# Designing a minibinder against a cupin protein

The target is a cupin type-2 domain-containing protein from Bacilli.

Target sequence: MKQPAKITIKTFIFQDNGSIPNHPTYPLLLYKNVITSADNPKAVLAENNWLGQWRGGIAPYHHYHSNSHEVLIVVNGAAQVQLGGEQGERVQIEQGDTIILPAGFGHKLIESSTDFSVIGAYPNGQSYDFYYGKKNERPENLENIKKVPLPDNDPLFGRTGPLFTYWADEK

Starting minibinder: MKKKYRTAIMPLPDDPEERQEAYAFLAALFGEPVNEEKYPHLLNGRAEKEAETSEEDEIYRFG

The predicted pose of the binder on its target:
Amino acid sequence: MKQPAKITIKTFIFQDNGSIPNHPTYPLLLYKNVITSADNPKAVLAENNWLGQWRGGIAPYHHYHSNSHEVLIVVNGAAQVQLGGEQGERVQIEQGDTIILPAGFGHKLIESSTDFSVIGAYPNGQSYDFYYGKKNERPENLENIKKVPLPDNDPLFGRTGPLFTYWADEK
Amino acid sequence: MKKKYRTAIMPLPDDPEERQEAYAFLAALFGEPVNEEKYPHLLNGRAEKEAETSEEDEIYRFG
């Protein structure tokens, strides 16, 4: 992996939009071009206790997970994704990028190359839920988001990784 | 599309337009039209049953 001092880290923070909650304090983190061809993404994630790994893509409708943070490593192709709800931001992602989504953070595939794929994982292998921003999901899902703990490790860089610079409790 | 994936597990929303986006994505993924009448194994509990007998790299999931 490229070291944190050598990578571009983009951050995104959006307020609750009345449908998609997003996260009240943690930004989405995008590590640009952090994974190299010499890396084994599944092994790195497992070493950092980001488990419950799967391969696939990003759904083409807006969704969020209320009960877990998520990491997505782009292993093939490229995509445009809508982040943070319909009023959020469209972002280009490509092979080698890593996206770290805090609980509640909205995401939607807009378009992709035909070979686009990601590896997804969750702190402690949490069995993730799947929500769409409907009114009946509240207030329970807002409460769930607040209860999701800070992970023990950055998914790529462990206990001292850049995640902890951005996901900091102000206490 | 190549037959790289045997099946997919996609949570389907209730909203008709979002469901249509989901079907369009699956059609592109498999290189052919997808609907509940022709490909029920891709869109609901049959897809989960197919996944039980598939290798992990044959299953396209969403998060």

Every structure and binding outcome here comes from computation, and none has been measured.

## The binder's C-terminal strand and nearby contacts

The first design, L12Y/A22E/F25V/G63N, ranks worse than the start, which remains the reference, the best design so far. The binder's Gly63 originally hydrogen-bonds through its backbone to target His63 and His107, while Ala22 and Phe25 lie against the target's Pro60–Tyr61 loop. The variant cannot be placed reliably. Crowding at the terminus and a charge against target Tyr61 are both possible causes.

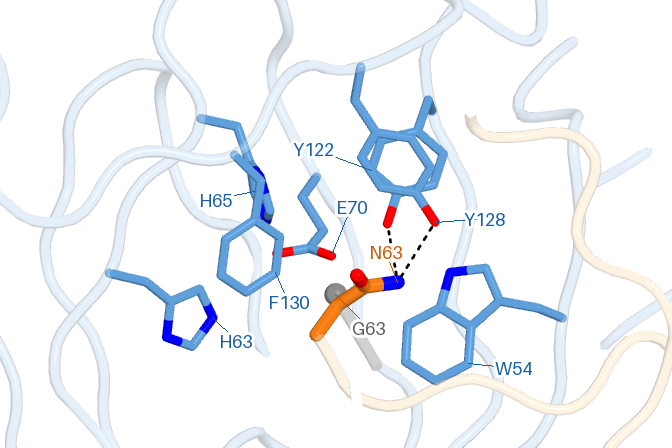
G63N near target Trp54, His63 and Tyr128, with the old side chain in gray, the new one in orange and target residues in blue. In every panel, a dashed line is a polar contact in that particular model; the discussion ignores those that don't recur across predictions.

E18L/F25A/R61I is predicted to strengthen binding and becomes the reference. Leu18 still meets target Tyr61, and Ala25 keeps target Pro60 but gives up Leu109. Ile61 preserves the backbone hydrogen bonds to target Arg55 and Gly57, and its branched, nonpolar side chain may suit a strand lying against target Trp54. The binder's Phe62 loses some contacts as Gly63 gains backbone bonds to target Gly57 and Ala59. No single substitution can take the credit.

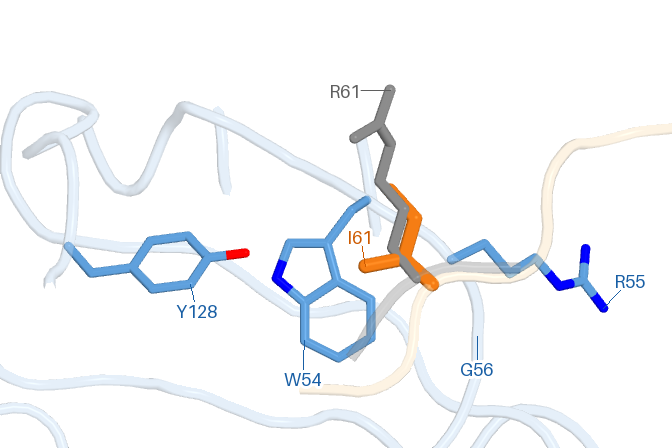
R61I beside target Trp54, Arg55 and Gly56.

I59E/I61N is expected to hurt. Ile59 only grazes target Arg55, but Ile61 rests on target Trp54. No dependable complex emerges, perhaps because two strand-favoring, hydrophobic residues become polar.

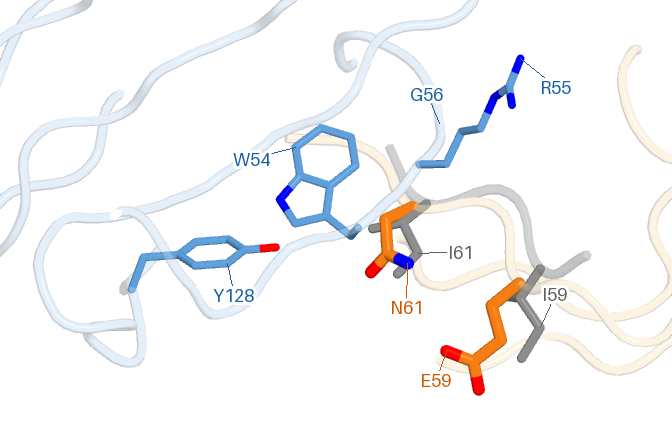
I59E/I61N with target Trp54, Arg55 and Tyr128.

M10Y/I59M ranks far worse. The flexible Met10 fits against target Pro60 and Tyr61, where a rigid ring may be too bulky. The new binding mode is uncertain, however, and Met59 could also contribute.

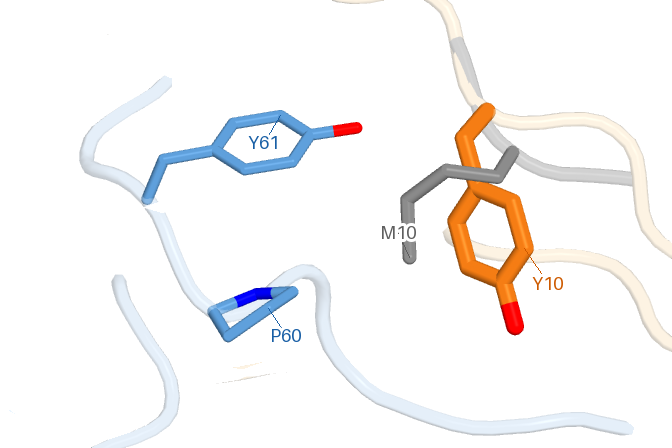
M10Y next to target Pro60 and Tyr61.

With Y60R/F62M, binding is predicted to weaken sharply. The binder's Tyr60 covers target Gly56 and Gly57 and hydrogen-bonds to the backbone of Gly57 and Phe116, while its Phe62 touches target Ala59. Glycines leave a flat surface suited to a ring, so losing the aromatics may explain why the variant finds no convincing position.

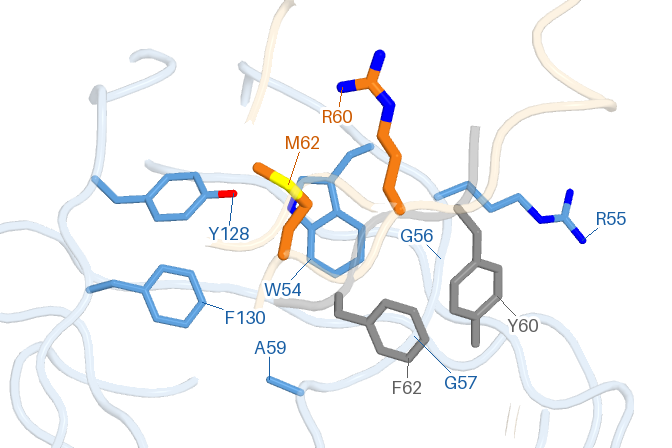
Y60R/F62M around target Gly56, Gly57 and Ala59.

I61V/F62M is inferior by the score. Both side chains stay hydrophobic, yet the complex is poorly defined, suggesting that size and shape also matter against target Trp54 and Ala59.

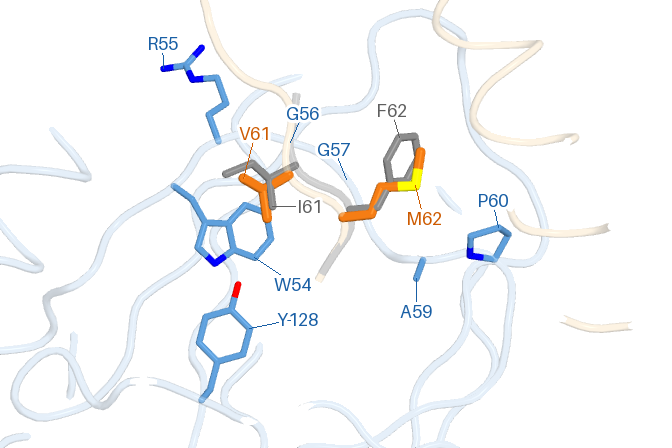
I61V/F62M alongside target Trp54, Gly57 and Ala59.

P13F/G63W is predicted to be very harmful. Pro13 sits against target Tyr61 and Tyr132, and Gly63 makes backbone bonds to target Gly57, Ala59 and His63. Large rings might disrupt either site, though there is no reliable structure to show which.

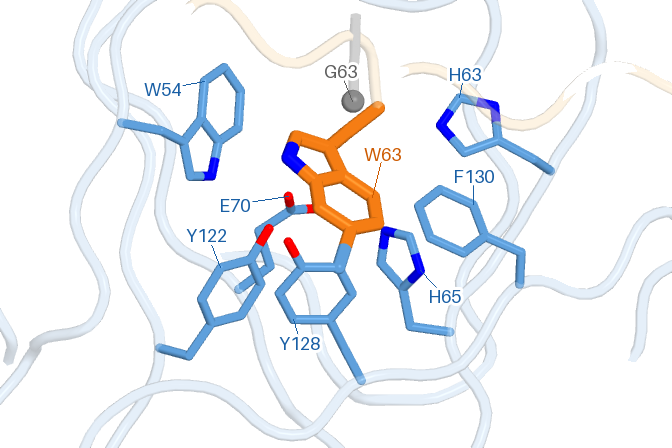
G63W among target Trp54, His63, Tyr128 and Phe130.

## The binder's helix and the target's aromatic loops

M10I/Q20E/E21K/K49F ranks better, and all four substitutions carry forward. Ile10 only brushes target Tyr61, a lighter contact than methionine made. Position 21 shifts from target Pro60 to Tyr61, with its new positive charge near target Lys108, while positions 20 and 49 make no lasting contact. The binder's Arg46 now reaches target Phe130, and its Tyr60 loses the bond to target Phe116. These mixed changes do not clearly explain the gain.

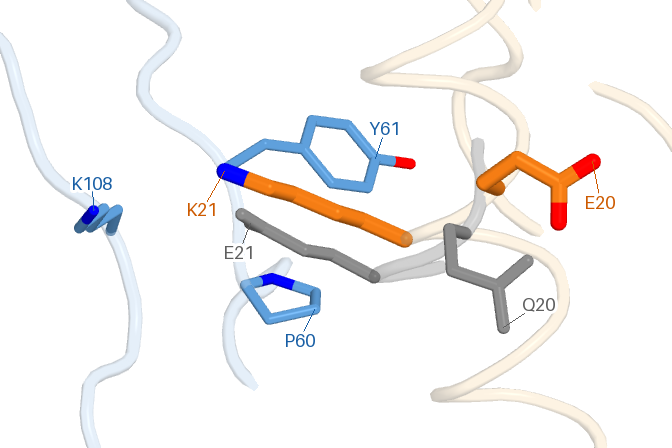
Q20E/E21K with target Pro60, Tyr61 and Lys108.

A22F/G45Y is expected to hurt considerably. The small Ala22 tucks against target Tyr61, and Gly45 skims target Tyr132. The variant has no trustworthy placement, possibly because one or both sites lack room for a ring.

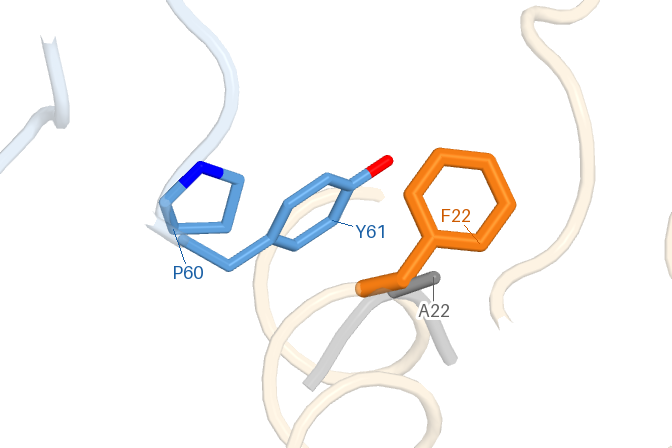
A22F by target Pro60 and Tyr61.

A28E/E50Q is superior by the score and becomes the reference. Neither position consistently touches the target before or after, so the contacts offer no explanation.

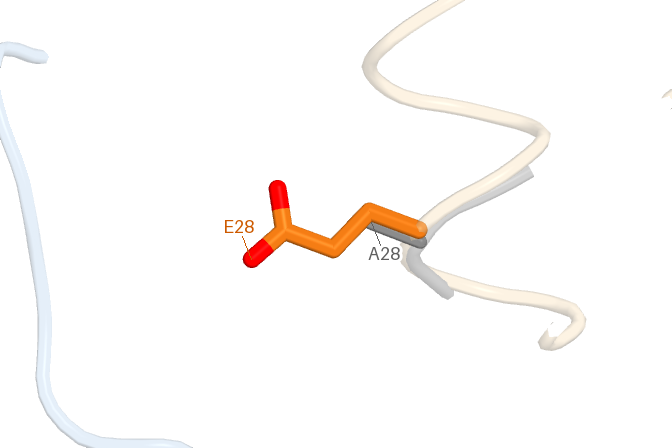
A28E, with no target residue close enough to draw.

P11V/N44Q is predicted to weaken binding greatly. Pro11 nestles against target Tyr61 and Phe130 and hydrogen-bonds to Tyr61 through its backbone, whereas Asn44 only glances off target Ser127 and Phe130. Proline's rigidity may hold that arrangement, but the new contacts are uncertain and the two effects cannot be separated.

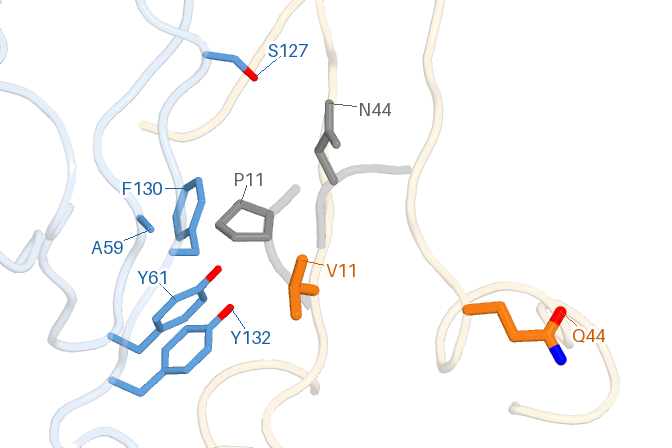
P11V/N44Q near target Tyr61, Ser127 and Phe130.

Y39L/P40S is predicted to be helpful and joins the reference. The old and new residues alike lack steady contact with the target, but the binder's Arg46 gains a hydrogen bond to the backbone of target Tyr128. The pair may act indirectly by repositioning that arginine.

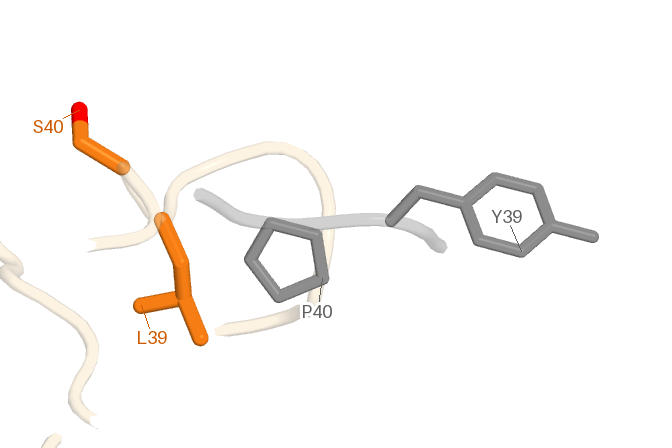
Y39L/P40S, with the old binder laid onto the new pose and no target residue near enough to draw.

## Around target Phe130, Tyr61 and Trp54

I10V/L12N/R46L ranks far worse. Leu46 still touches target Phe130, but its side chain cannot hydrogen-bond to the Tyr128 backbone. Val10 loosens the contact that Ile10 now makes with target Tyr61, even as Leu18 settles against that ring, and position 12 stays marginal. Either loss could matter.

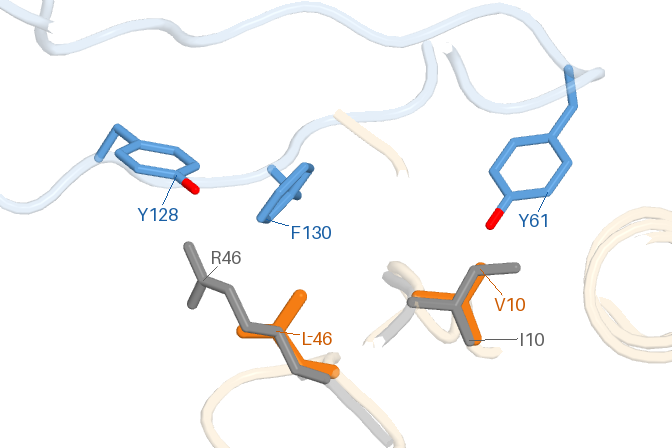
I10V/R46L with target Tyr61, Tyr128 and Phe130.

L12V/A22K/I61M is far inferior by the score. Leu12 is peripheral, but Ala22 and Ile61 lie directly on target Tyr61 and Trp54, respectively. Long, flexible replacements may fit poorly there, although the complex is too uncertain to tell.

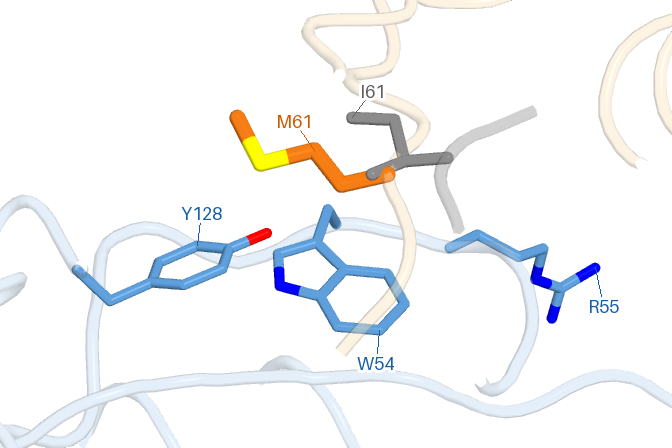
I61M beside target Trp54, Arg55 and Tyr128.

K21S/R46T is predicted to weaken binding. Ser21 keeps target Tyr61 and removes the like charge near target Lys108. Thr46 keeps target Phe130 but loses the bond to Tyr128. Both replacements of Arg46 forfeit this bond, suggesting that a long hydrogen-bond donor is useful here.

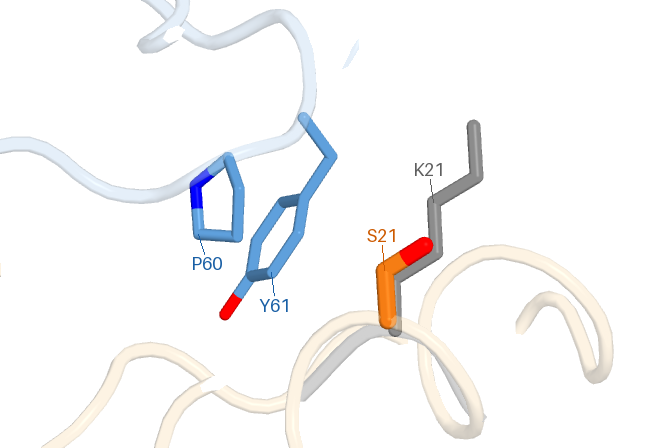
K21S next to target Pro60 and Tyr61.

P13V/A25L/I61D is expected to hurt badly. Val13 retains proline's partners, Leu25 adds target Leu109, and Asp61 keeps the backbone pairing while setting a charge against target Trp54, which is probably costly. Elsewhere, the binder's Leu18 and Phe62 gain contacts, but Pro11 and Ala22 lose their packing with target Tyr61, and Arg46 loses its bond to target Tyr128.

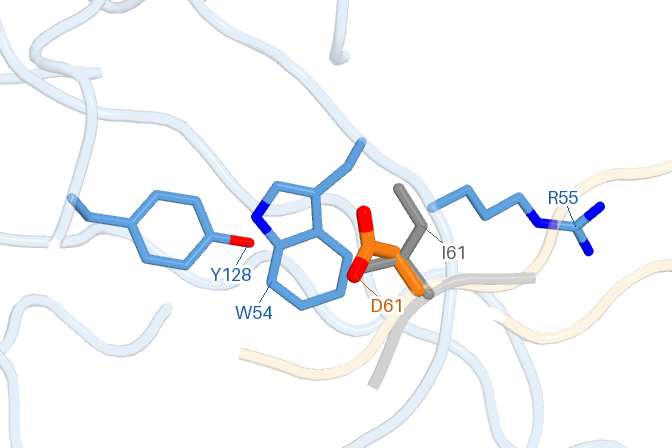
I61D by target Trp54, Arg55 and Tyr128.

D15N/L18M/Y60W/F62L ranks worse. Asn15 loses aspartate's salt bridge to target Lys134, although the binder's Asp14 takes it over, and Met18 engages target Tyr61 and Tyr132 more fully. Trp60 touches target Arg55, Gly56 and Ser117 without tyrosine's hydrogen bond to Gly57, while Leu62 moves from target Ala59 to Gly57. The altered strand contacts may outweigh the added packing.

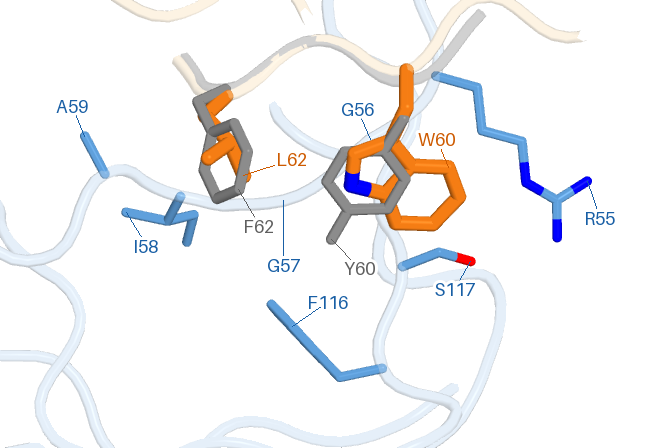
Y60W/F62L along target Gly56, Gly57, Ala59 and Ser117.

## The whole interface

The best design is the reference established by Y39L/P40S. It carries M10I/E18L/Q20E/E21K/F25A/A28E/Y39L/P40S/K49F/E50Q/R61I and ranks far better than the start, with a confidently predicted interface.

Final sequence: MKKKYRTAIIPLPDDPELREKAYAALAELFGEPVNEEKLSHLLNGRAEFQAETSEEDEIYIFG

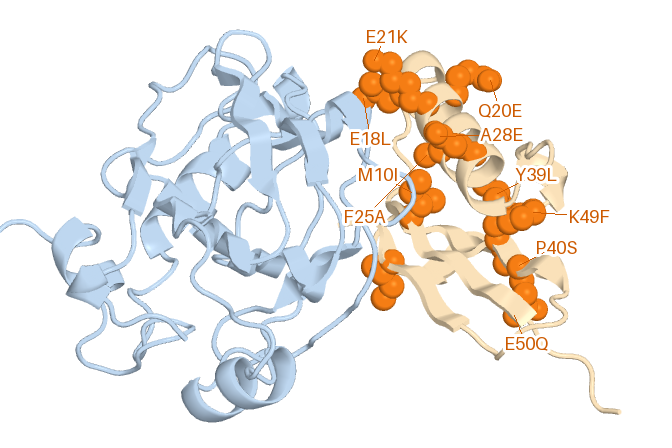
The final complex, with the target in pale blue, the binder in pale orange and side chains that differ from the start as orange spheres.

Because substitutions always come in groups, preferences at single positions are inferences. The predictions favor a binder strand that pairs with the backbone of target Arg55 to Ala59. It has tyrosine at 60 over the target's glycines, branched and nonpolar isoleucine at 61 against target Trp54, and phenylalanine at 62, followed by a terminal glycine.

Around target Pro60 and Tyr61, they favor compact, nonpolar binder residues: Ile10, Pro11, Pro13, Ala22 and Ala25. The binder's Arg46 supplies a long donor for the target's Tyr128 backbone, and Asp15 an acidic partner for target Lys134.

Designs rank worse when they include large rings at binder positions 10, 13, 22 or 63, charge at 22, asparagine or aspartate at 61, or replacements for Pro11, Arg46, Tyr60 or Phe62. The predictions favor preserving those contacts while exploring positions away from the interface.